A phenylalanine on a strand of the target, a CENP-V/GFA domain-containing protein from Pseudomonadota, sits among hydrophobic side chains from CDR1 and CDR3 of the starting nanobody. All structures and effects here come from computational assessment of a predicted interface, not from measurement.

Target: MPDIKGSCRCGKVTYSSSADPVFAGVCHCTTCQKSTGSAFATVVAVPTASVTVTGTTKRFDDVGDSGNPTHRNFCPECGSTVTQSADVMEGITMIGVGTLSDPSWVKPAMQIYCDSALPWAKIAELQGFPKMPG

Starting nanobody: EVQLQASGGGLVQAGGSLRLSCAASGSFTLIFTMAWYRQSPGKERELVAKSFGVLKKYADSVKGRFTISNDAAKNTVDLQMNSLKPEDTAVYYCNAFVIYRRDGLFKPEMVWGQGTQVTVSS

This is the structural model for those sequences.
């Protein structure tokens, strides 16, 4: 079972989860591109009840490309987003894979918002959807 | 494996109401969406309403008359159908887009329930 723990860039905010992840995926939407400053976001999702966060975070409330309210919790000292949530996924906390102490076990199930993907950034052989799946 | 169980159909007079319910069960780690589709004889299956948490989408023909609601704790989706018309007569199917885990991998899958007949008499 993967060991779910990680931190912000400066180490002042840490987290752990007592549960296995319920999902891993890639999102190419423009909100994810801008909020990460990257070609796409890669996240793992765990039950919120399983997550323990230590340290002080600040929250930024946003709206994703689907119109879904989202919430980013970041370290105010270094700016790293540590955890995220979305109203459409109640009871689920999302973790950017780059903040994990060991992200080597992560295997995304799919990539979404491929219509917004940079041409060079689509992931070969990963099931993709133009926007939200379904 | 994931199963969807639909219930609540039946015969009703025009102007009446029905409530459909759909429950998901089985070995899934996450449900992204739940939806209701319908199919009249000789026609293609069409979306009626889709729920993605707080976000809802409706076919134009049912806006203002039908309401989709979900209960994430129970993994259910309901369709409240008011002001029913004979044109709403169809087999109604629930649908879910789920993630399950198999062989250590996350697998996305579109799952369909059994249909439930709704008949609206004039």
């Amino acid at each position: 079972m993967p060991d779910i723990k990680g931190s912000c860039r400066c180490g002042k905010v840490t987290y752990s989860s007592s549960a296995d992840p319920v999902f891993a995926g890639v999102c190419h939407c423009t909100t994810c591109q801008k909020s990460t400053g990257s070609a796409f976001a890669t996240v793992v999702a765990v039950p919120t009840a399983s997550v323990t966060v230590t340290g002080t975070t600040k929250r930024f409330d946003d709206v994703g490309d689907s119109g879904n309210p989202t919430h980013r919790n970041f370290c105010p000292e270094c700016g790293s987003t540590v955890t995220q949530s979305a109203d459409v996924m109640e009871g689920i906390t999302m973790i950017g894979v780059g903040t994990l102490s060991d992200p080597s076990w992560v295997k995304p199930a799919m990539q979404i918002y491929c219509d917004s993907a940079l041409p060079w950034a689509k992931i070969a052989e990963l099931q993709g959807f133009p926007k939200m799946p379904g | 494996e994931v199963q969807l169980q639909a219930s609540g159909g039946g015969l009703v007079q025009a102007g009446g109401s029905l409530r459909l319910s759909c429950a998901a069960s089985g070995s899934f780690t996450l449900i992204f969406t739940m939806a209701w589709y319908r199919q009249s004889p000789g026609k293609e299956r069409e979306l009626v309403a889709k729920s993605f948490g707080v976000l809802k989408k409706y076919a134009d023909s049912v806006k203002g008359r039908f309401t989709i609601s979900n209960d994430a704790a129970k993994n259910t989706v309901d369709l409240q159908m008011n002001s029913l018309k004979p044109e709403d007569t169809a087999v109604y199917y629930c649908n879910a887009f789920v993630i399950y885990r198999r062989d250590g991998l996350f697998k996305p899958e579109m799952v369909w329930g059994q249909g439930t007949q709704v008949t609206v008499s004039s």

Numbering runs sequentially along each chain, not by an antibody scheme. All mutations are in the binder.

## Variant 1

F to W at position 97 is predicted to impair binding. In CDR3, F97 lies against target M110, F129, P133 and G134. Tryptophan yields no reliable pose, perhaps because its larger ring does not fit there.

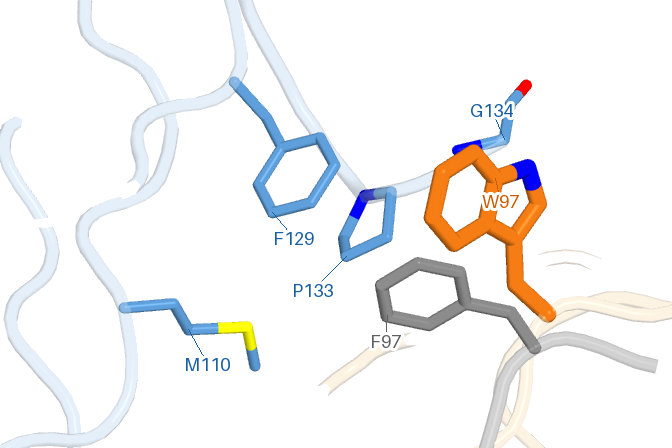
F to W at position 97 (old side chain gray, new orange), with target M110, F129, P133 and G134 in blue. Throughout, dashed lines are the polar contacts of just the one model drawn; the description keeps to bonds found in a majority of the models.

## Variant 2

L to F at position 30 is predicted to be beneficial, and this becomes the current lead. Both side chains reach from CDR1 to target F23, M89 and I92, but the ring probably fills this hydrophobic patch better. Binder P108 also gains contact with target A109.

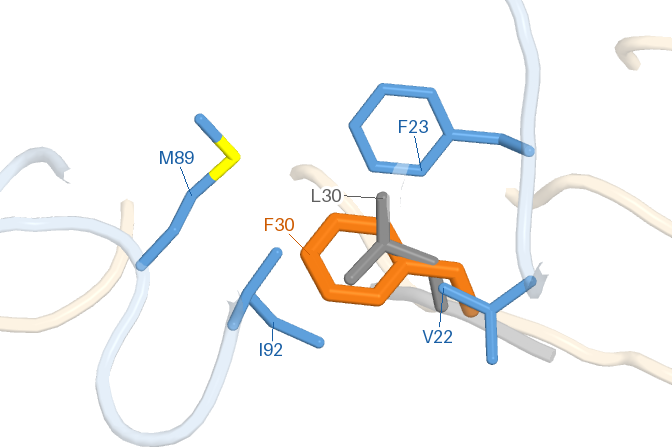
L to F at position 30, beside target F23, M89 and I92.

## Variant 3

F to Y at position 106 is predicted to be deleterious. F106, in CDR3, covers target P21 through A24. Tyrosine hydrogen-bonds to the P21 backbone and trades A24 for A109. The new bond may not repay the cost of burying a hydroxyl.

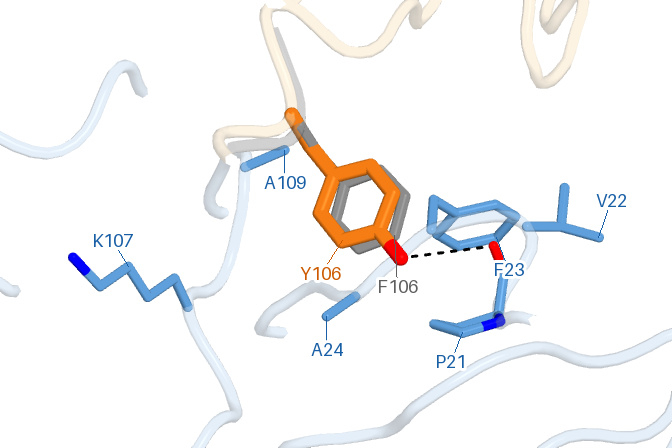
F to Y at position 106, beside target P21 through A24 and A109.

## Variant 4

I to Y at position 99 is predicted to impair binding severely. I99, in CDR3, rests on target F23. The tyrosine variant cannot be placed confidently, suggesting too little room for a ring.

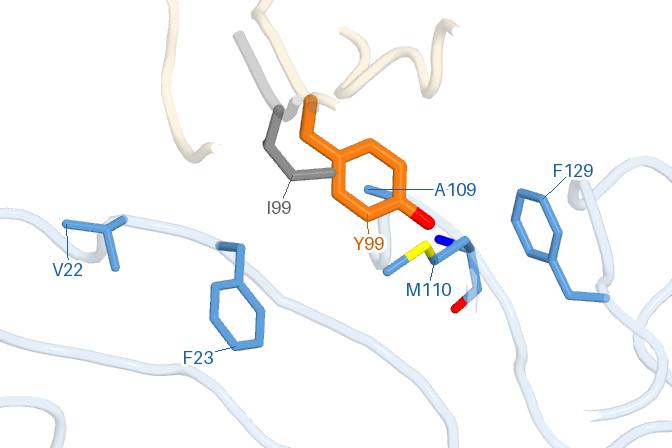
I to Y at position 99, overlaid on the earlier pose near target F23 and M110.

## Variant 5

F to D at position 32 is predicted to be strongly deleterious. F32, in CDR1, bridges target F23, M110 and P133. Aspartate leaves no dependable pose, plausibly because it puts a charge among nonpolar groups.

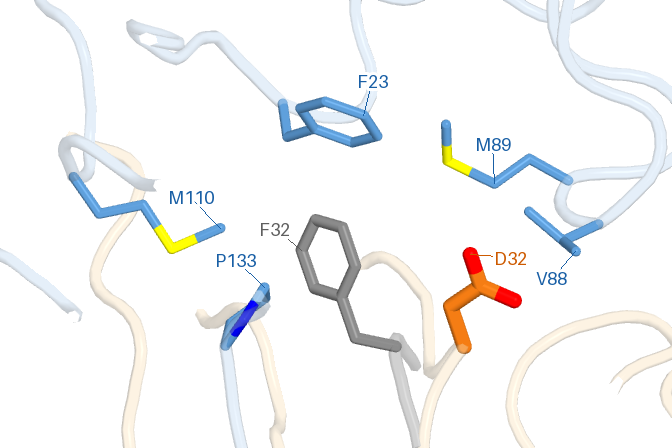
F to D at position 32, overlaid on the earlier pose near target F23, M110 and P133.

## Variant 6

With F to M at position 97, predicted binding is impaired. Methionine keeps target F129, P133 and G134 but loses M110, so a flexible chain seems to cover less of this surface than the ring does.

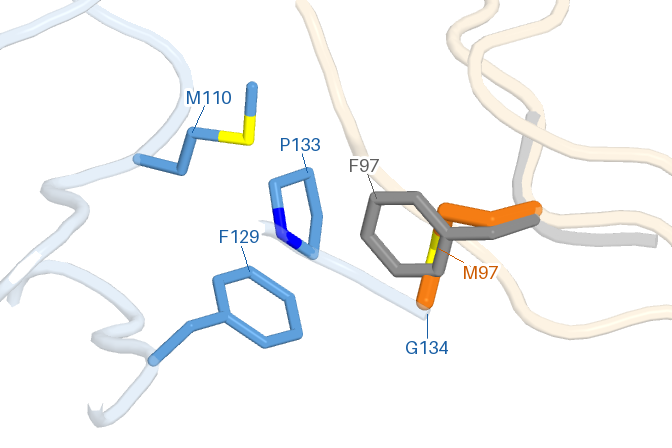
F to M at position 97, beside target M110, F129, P133 and G134.

## Variant 7

R to G at position 101, L to F at position 105 and F to K at position 106 are together predicted to be deleterious. R101 only grazes the target, and G101 makes no lasting contact. The binder shifts: its residue 105 moves from target K107 to F23, K106 gives up target P21 through A24, and T29 loses its hydrogen bond to the target V22 backbone. Losing the ring at 106 may matter, but no mutation is isolated.

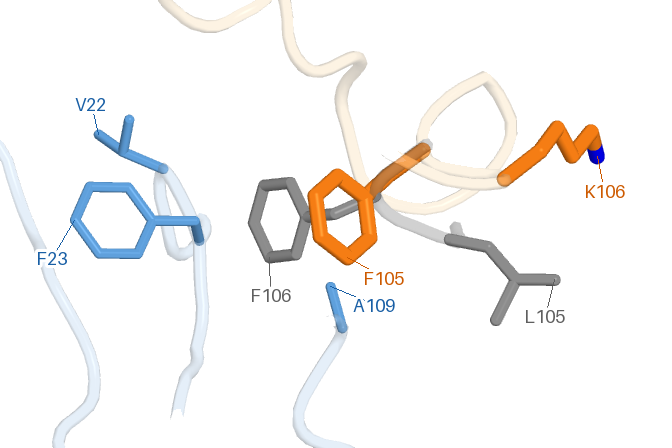
F to K at position 106 and L to F at position 105 near target V22, F23 and A109, with the old binder overlaid on the new pose.

## Variant 8

Combining T to N at position 29, F to I at position 52 and I to L at position 99 is predicted to impair binding greatly. In the current lead, T29 hydrogen-bonds to target V22, F52 meets target V88, M89 and M132, and I99 touches target F23. The variant's placement is too uncertain to show which change matters.

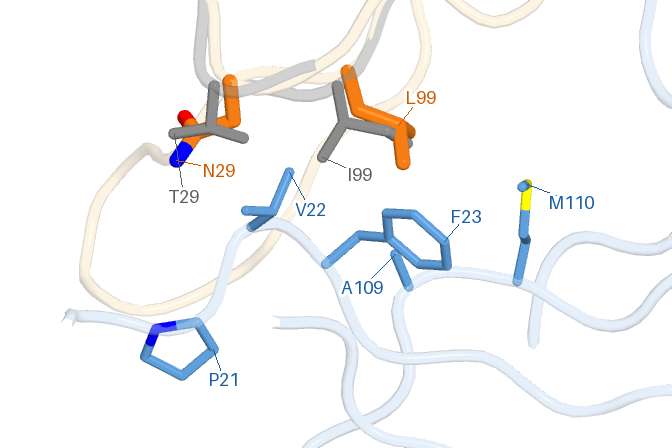
I to L at position 99 and T to N at position 29, near target V22 and F23.

## Variant 9

I to S at position 99 is predicted to be deleterious. Where isoleucine presses on target F23, serine only brushes V22 and F23. Alongside the tyrosine result, this suggests a need for a medium-sized hydrophobic side chain.

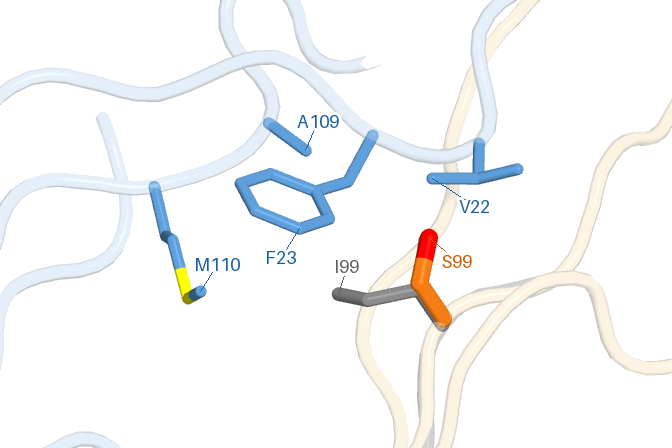
I to S at position 99, beside target V22 and F23.

## Variant 10

For F to V at position 97, the predicted impairment is large. The ring's contacts with target M110, F129, P133 and G134 give way to an unresolved pose. Valine is probably too short, and with tryptophan and methionine also worse, both size and shape appear important.

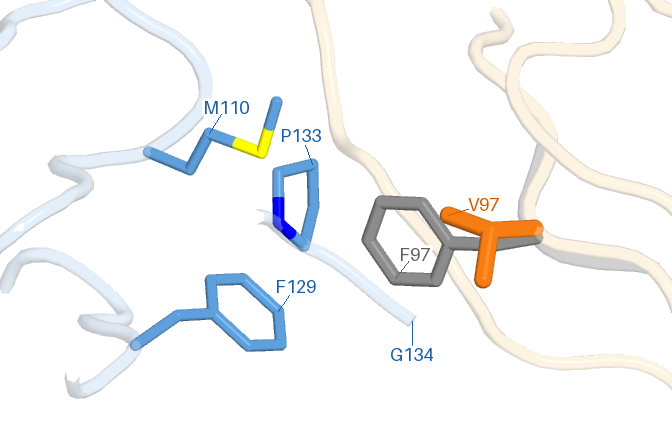
F to V at position 97, overlaid on the earlier pose near target M110, F129 and P133.

## Variant 11

F to M at position 32 is predicted to impair binding. Methionine retains target F23, M110 and P133, while binder F52 and R101 gain contacts. The contacts alone do not explain the decline.

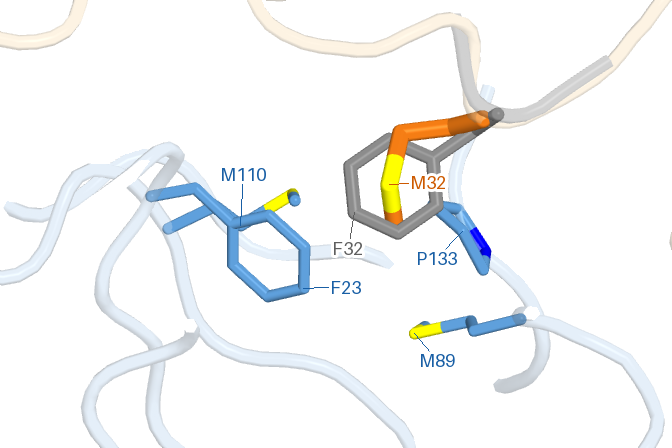
F to M at position 32, beside target F23, M110 and P133.

## Variant 12

F to I at position 30 has a deleterious predicted effect. Isoleucine holds target F23 but loses M89 and I92, although binder F32 picks up M89. Reach across the patch seems to matter.

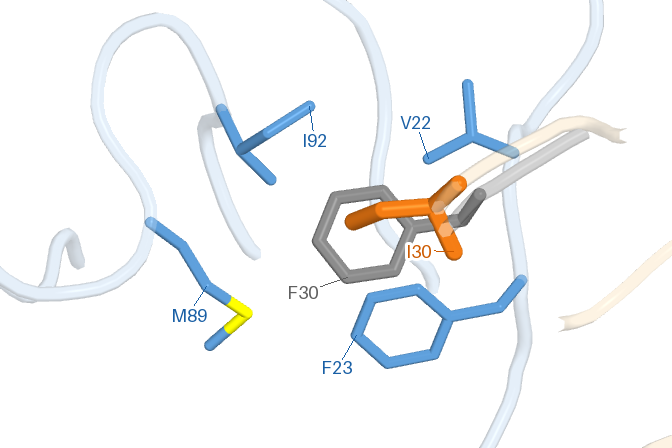
F to I at position 30, beside target F23, M89 and I92.

## Variant 13

F to W at position 106 is predicted to improve binding and joins F30 in the current lead. Tryptophan keeps target P21 through A24, adds W105 and A109, and hydrogen-bonds to the V22 backbone. Unlike tyrosine, it gains a polar contact without surrendering A24, which may explain the difference.

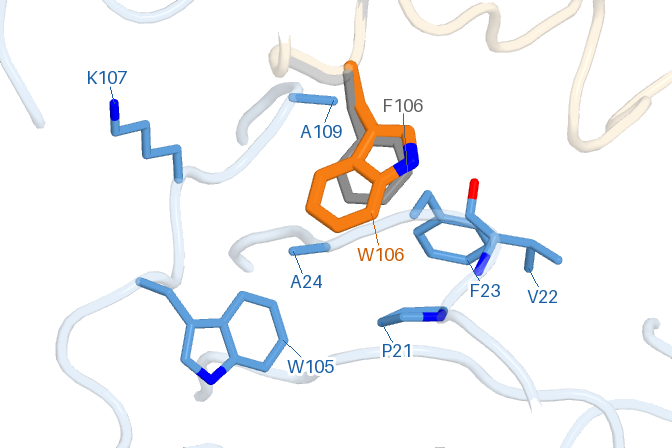
F to W at position 106, beside target P21 through A24, W105 and A109.

## Variant 14

F to S at position 30, F to L at position 32 and W to F at position 106 are jointly predicted to be highly deleterious. Each replaced ring touches target F23, and no reliable pose remains. Shrinking them together probably dismantles the enclosure around that residue.

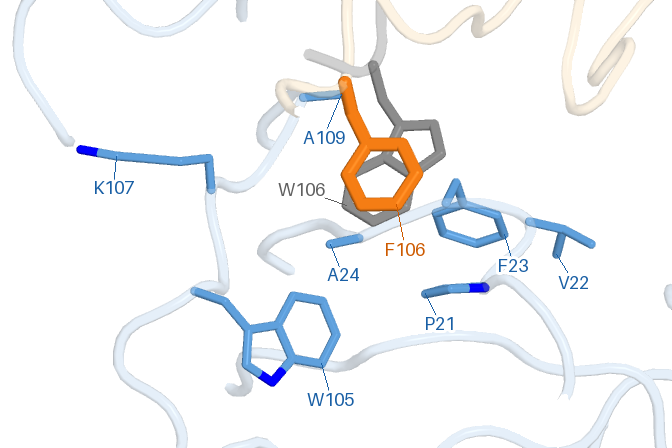
W to F at position 106, near target V22, F23 and W105.

## Variant 15

V to K at position 54, I to L at position 99 and L to E at position 105 are together predicted to impair binding. Yet K54 and E105 add salt bridges to target E90 and K107, respectively, which the old side chains merely touch. K54 also forms a backbone hydrogen bond with target V88, and L99 adds target A109 to F23 and M110. These gains leave the outcome unexplained.

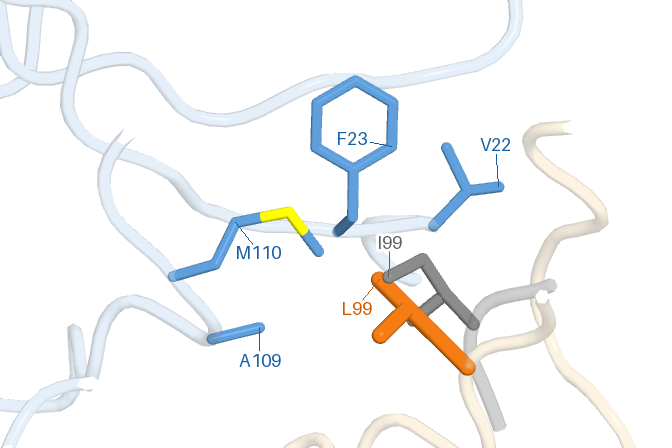
I to L at position 99, beside target F23, A109 and M110.

## Variant 16

F to D at position 30 is predicted to impair binding sharply. F30 lies against target V22, F23, M89 and I92, whereas aspartate gives no trustworthy pose. As at position 32, burying a carboxylate is the likely cost.

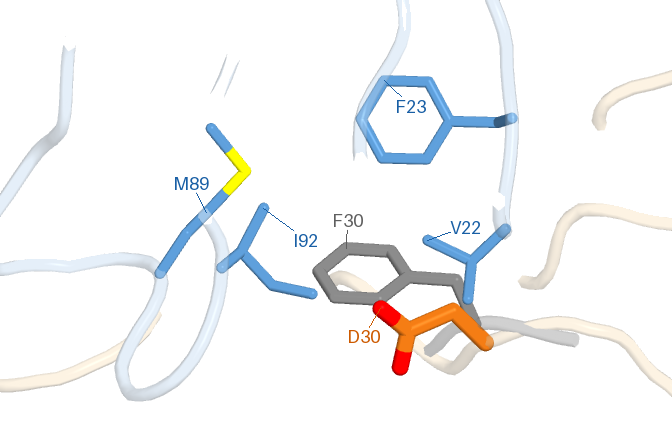
F to D at position 30, overlaid on the earlier pose near target F23, M89 and I92.

## Variant 17

V to T at position 54, L to K at position 55 and M to D at position 110 are jointly predicted to be beneficial, and all enter the current lead. In CDR2, T54 stays against target E90 and forms a backbone-to-backbone hydrogen bond with V88. K55 exchanges leucine's contacts with target N68 and V88 for a hydrogen bond to the S66 backbone. Binder residue 110 lets go of target G134. These positions may be exposed enough to favor polar groups, though individual contributions are unknown.

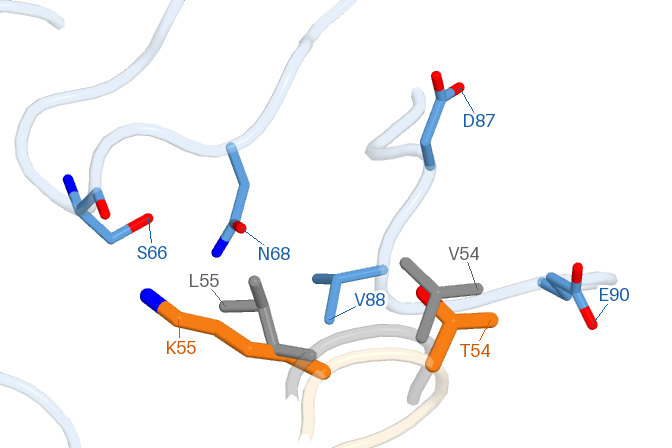
V to T at position 54 and L to K at position 55, beside target S66, V88 and E90.

## Variant 18

K to N at position 55, I to L at position 99 and L to M at position 105 are together predicted to be severely deleterious. The replaced residues contact target S66, F23, M110 and K107, and the variant has no credible placement. Every combination containing L99 fares worse, but that mutation is never tested alone.

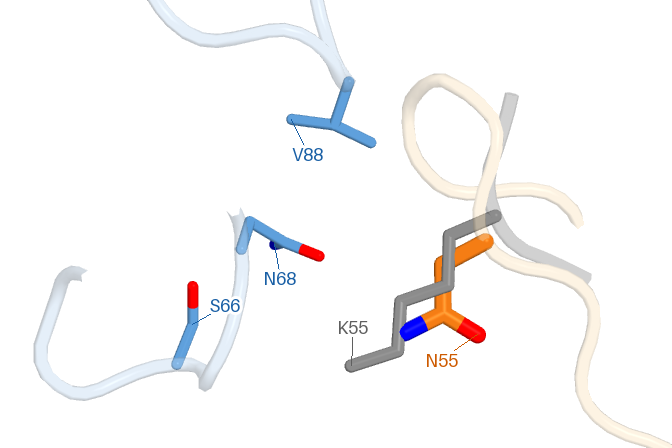
K to N at position 55, overlaid on the earlier pose near target S66, N68 and V88.

## Final design

The best design is variant 17, carrying F30, T54, K55, W106 and D110. It is predicted to bind far better than the start, with moderate confidence in the modelled interface.

Final nanobody: EVQLQASGGGLVQAGGSLRLSCAASGSFTFIFTMAWYRQSPGKERELVAKSFGTKKKYADSVKGRFTISNDAAKNTVDLQMNSLKPEDTAVYYCNAFVIYRRDGLWKPEDVWGQGTQVTVSS

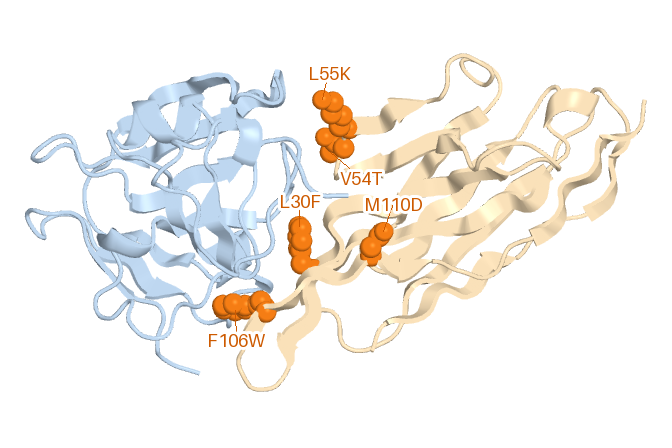
The final complex, with the target pale blue, the binder pale orange and side chains that differ from the start as orange spheres.

The predictions favor a hydrophobic enclosure around target F23: phenylalanines at binder positions 30 and 32, isoleucine at 99 and tryptophan at 106. Phenylalanine at 97 best suits the neighboring target surface of M110, F129 and P133, while binder F52 covers target V88, M89 and M132. Around this core, binder T29, K50, T54, K55 and W106 hydrogen-bond to the target backbone.

The predictions disfavor aspartate or smaller nonaromatic side chains at 30 and 32, larger or smaller ones at 97 and 99, and tyrosine at 106. Added hydrogen bonds or salt bridges do not ensure better predicted binding, so a close fit in the core comes first.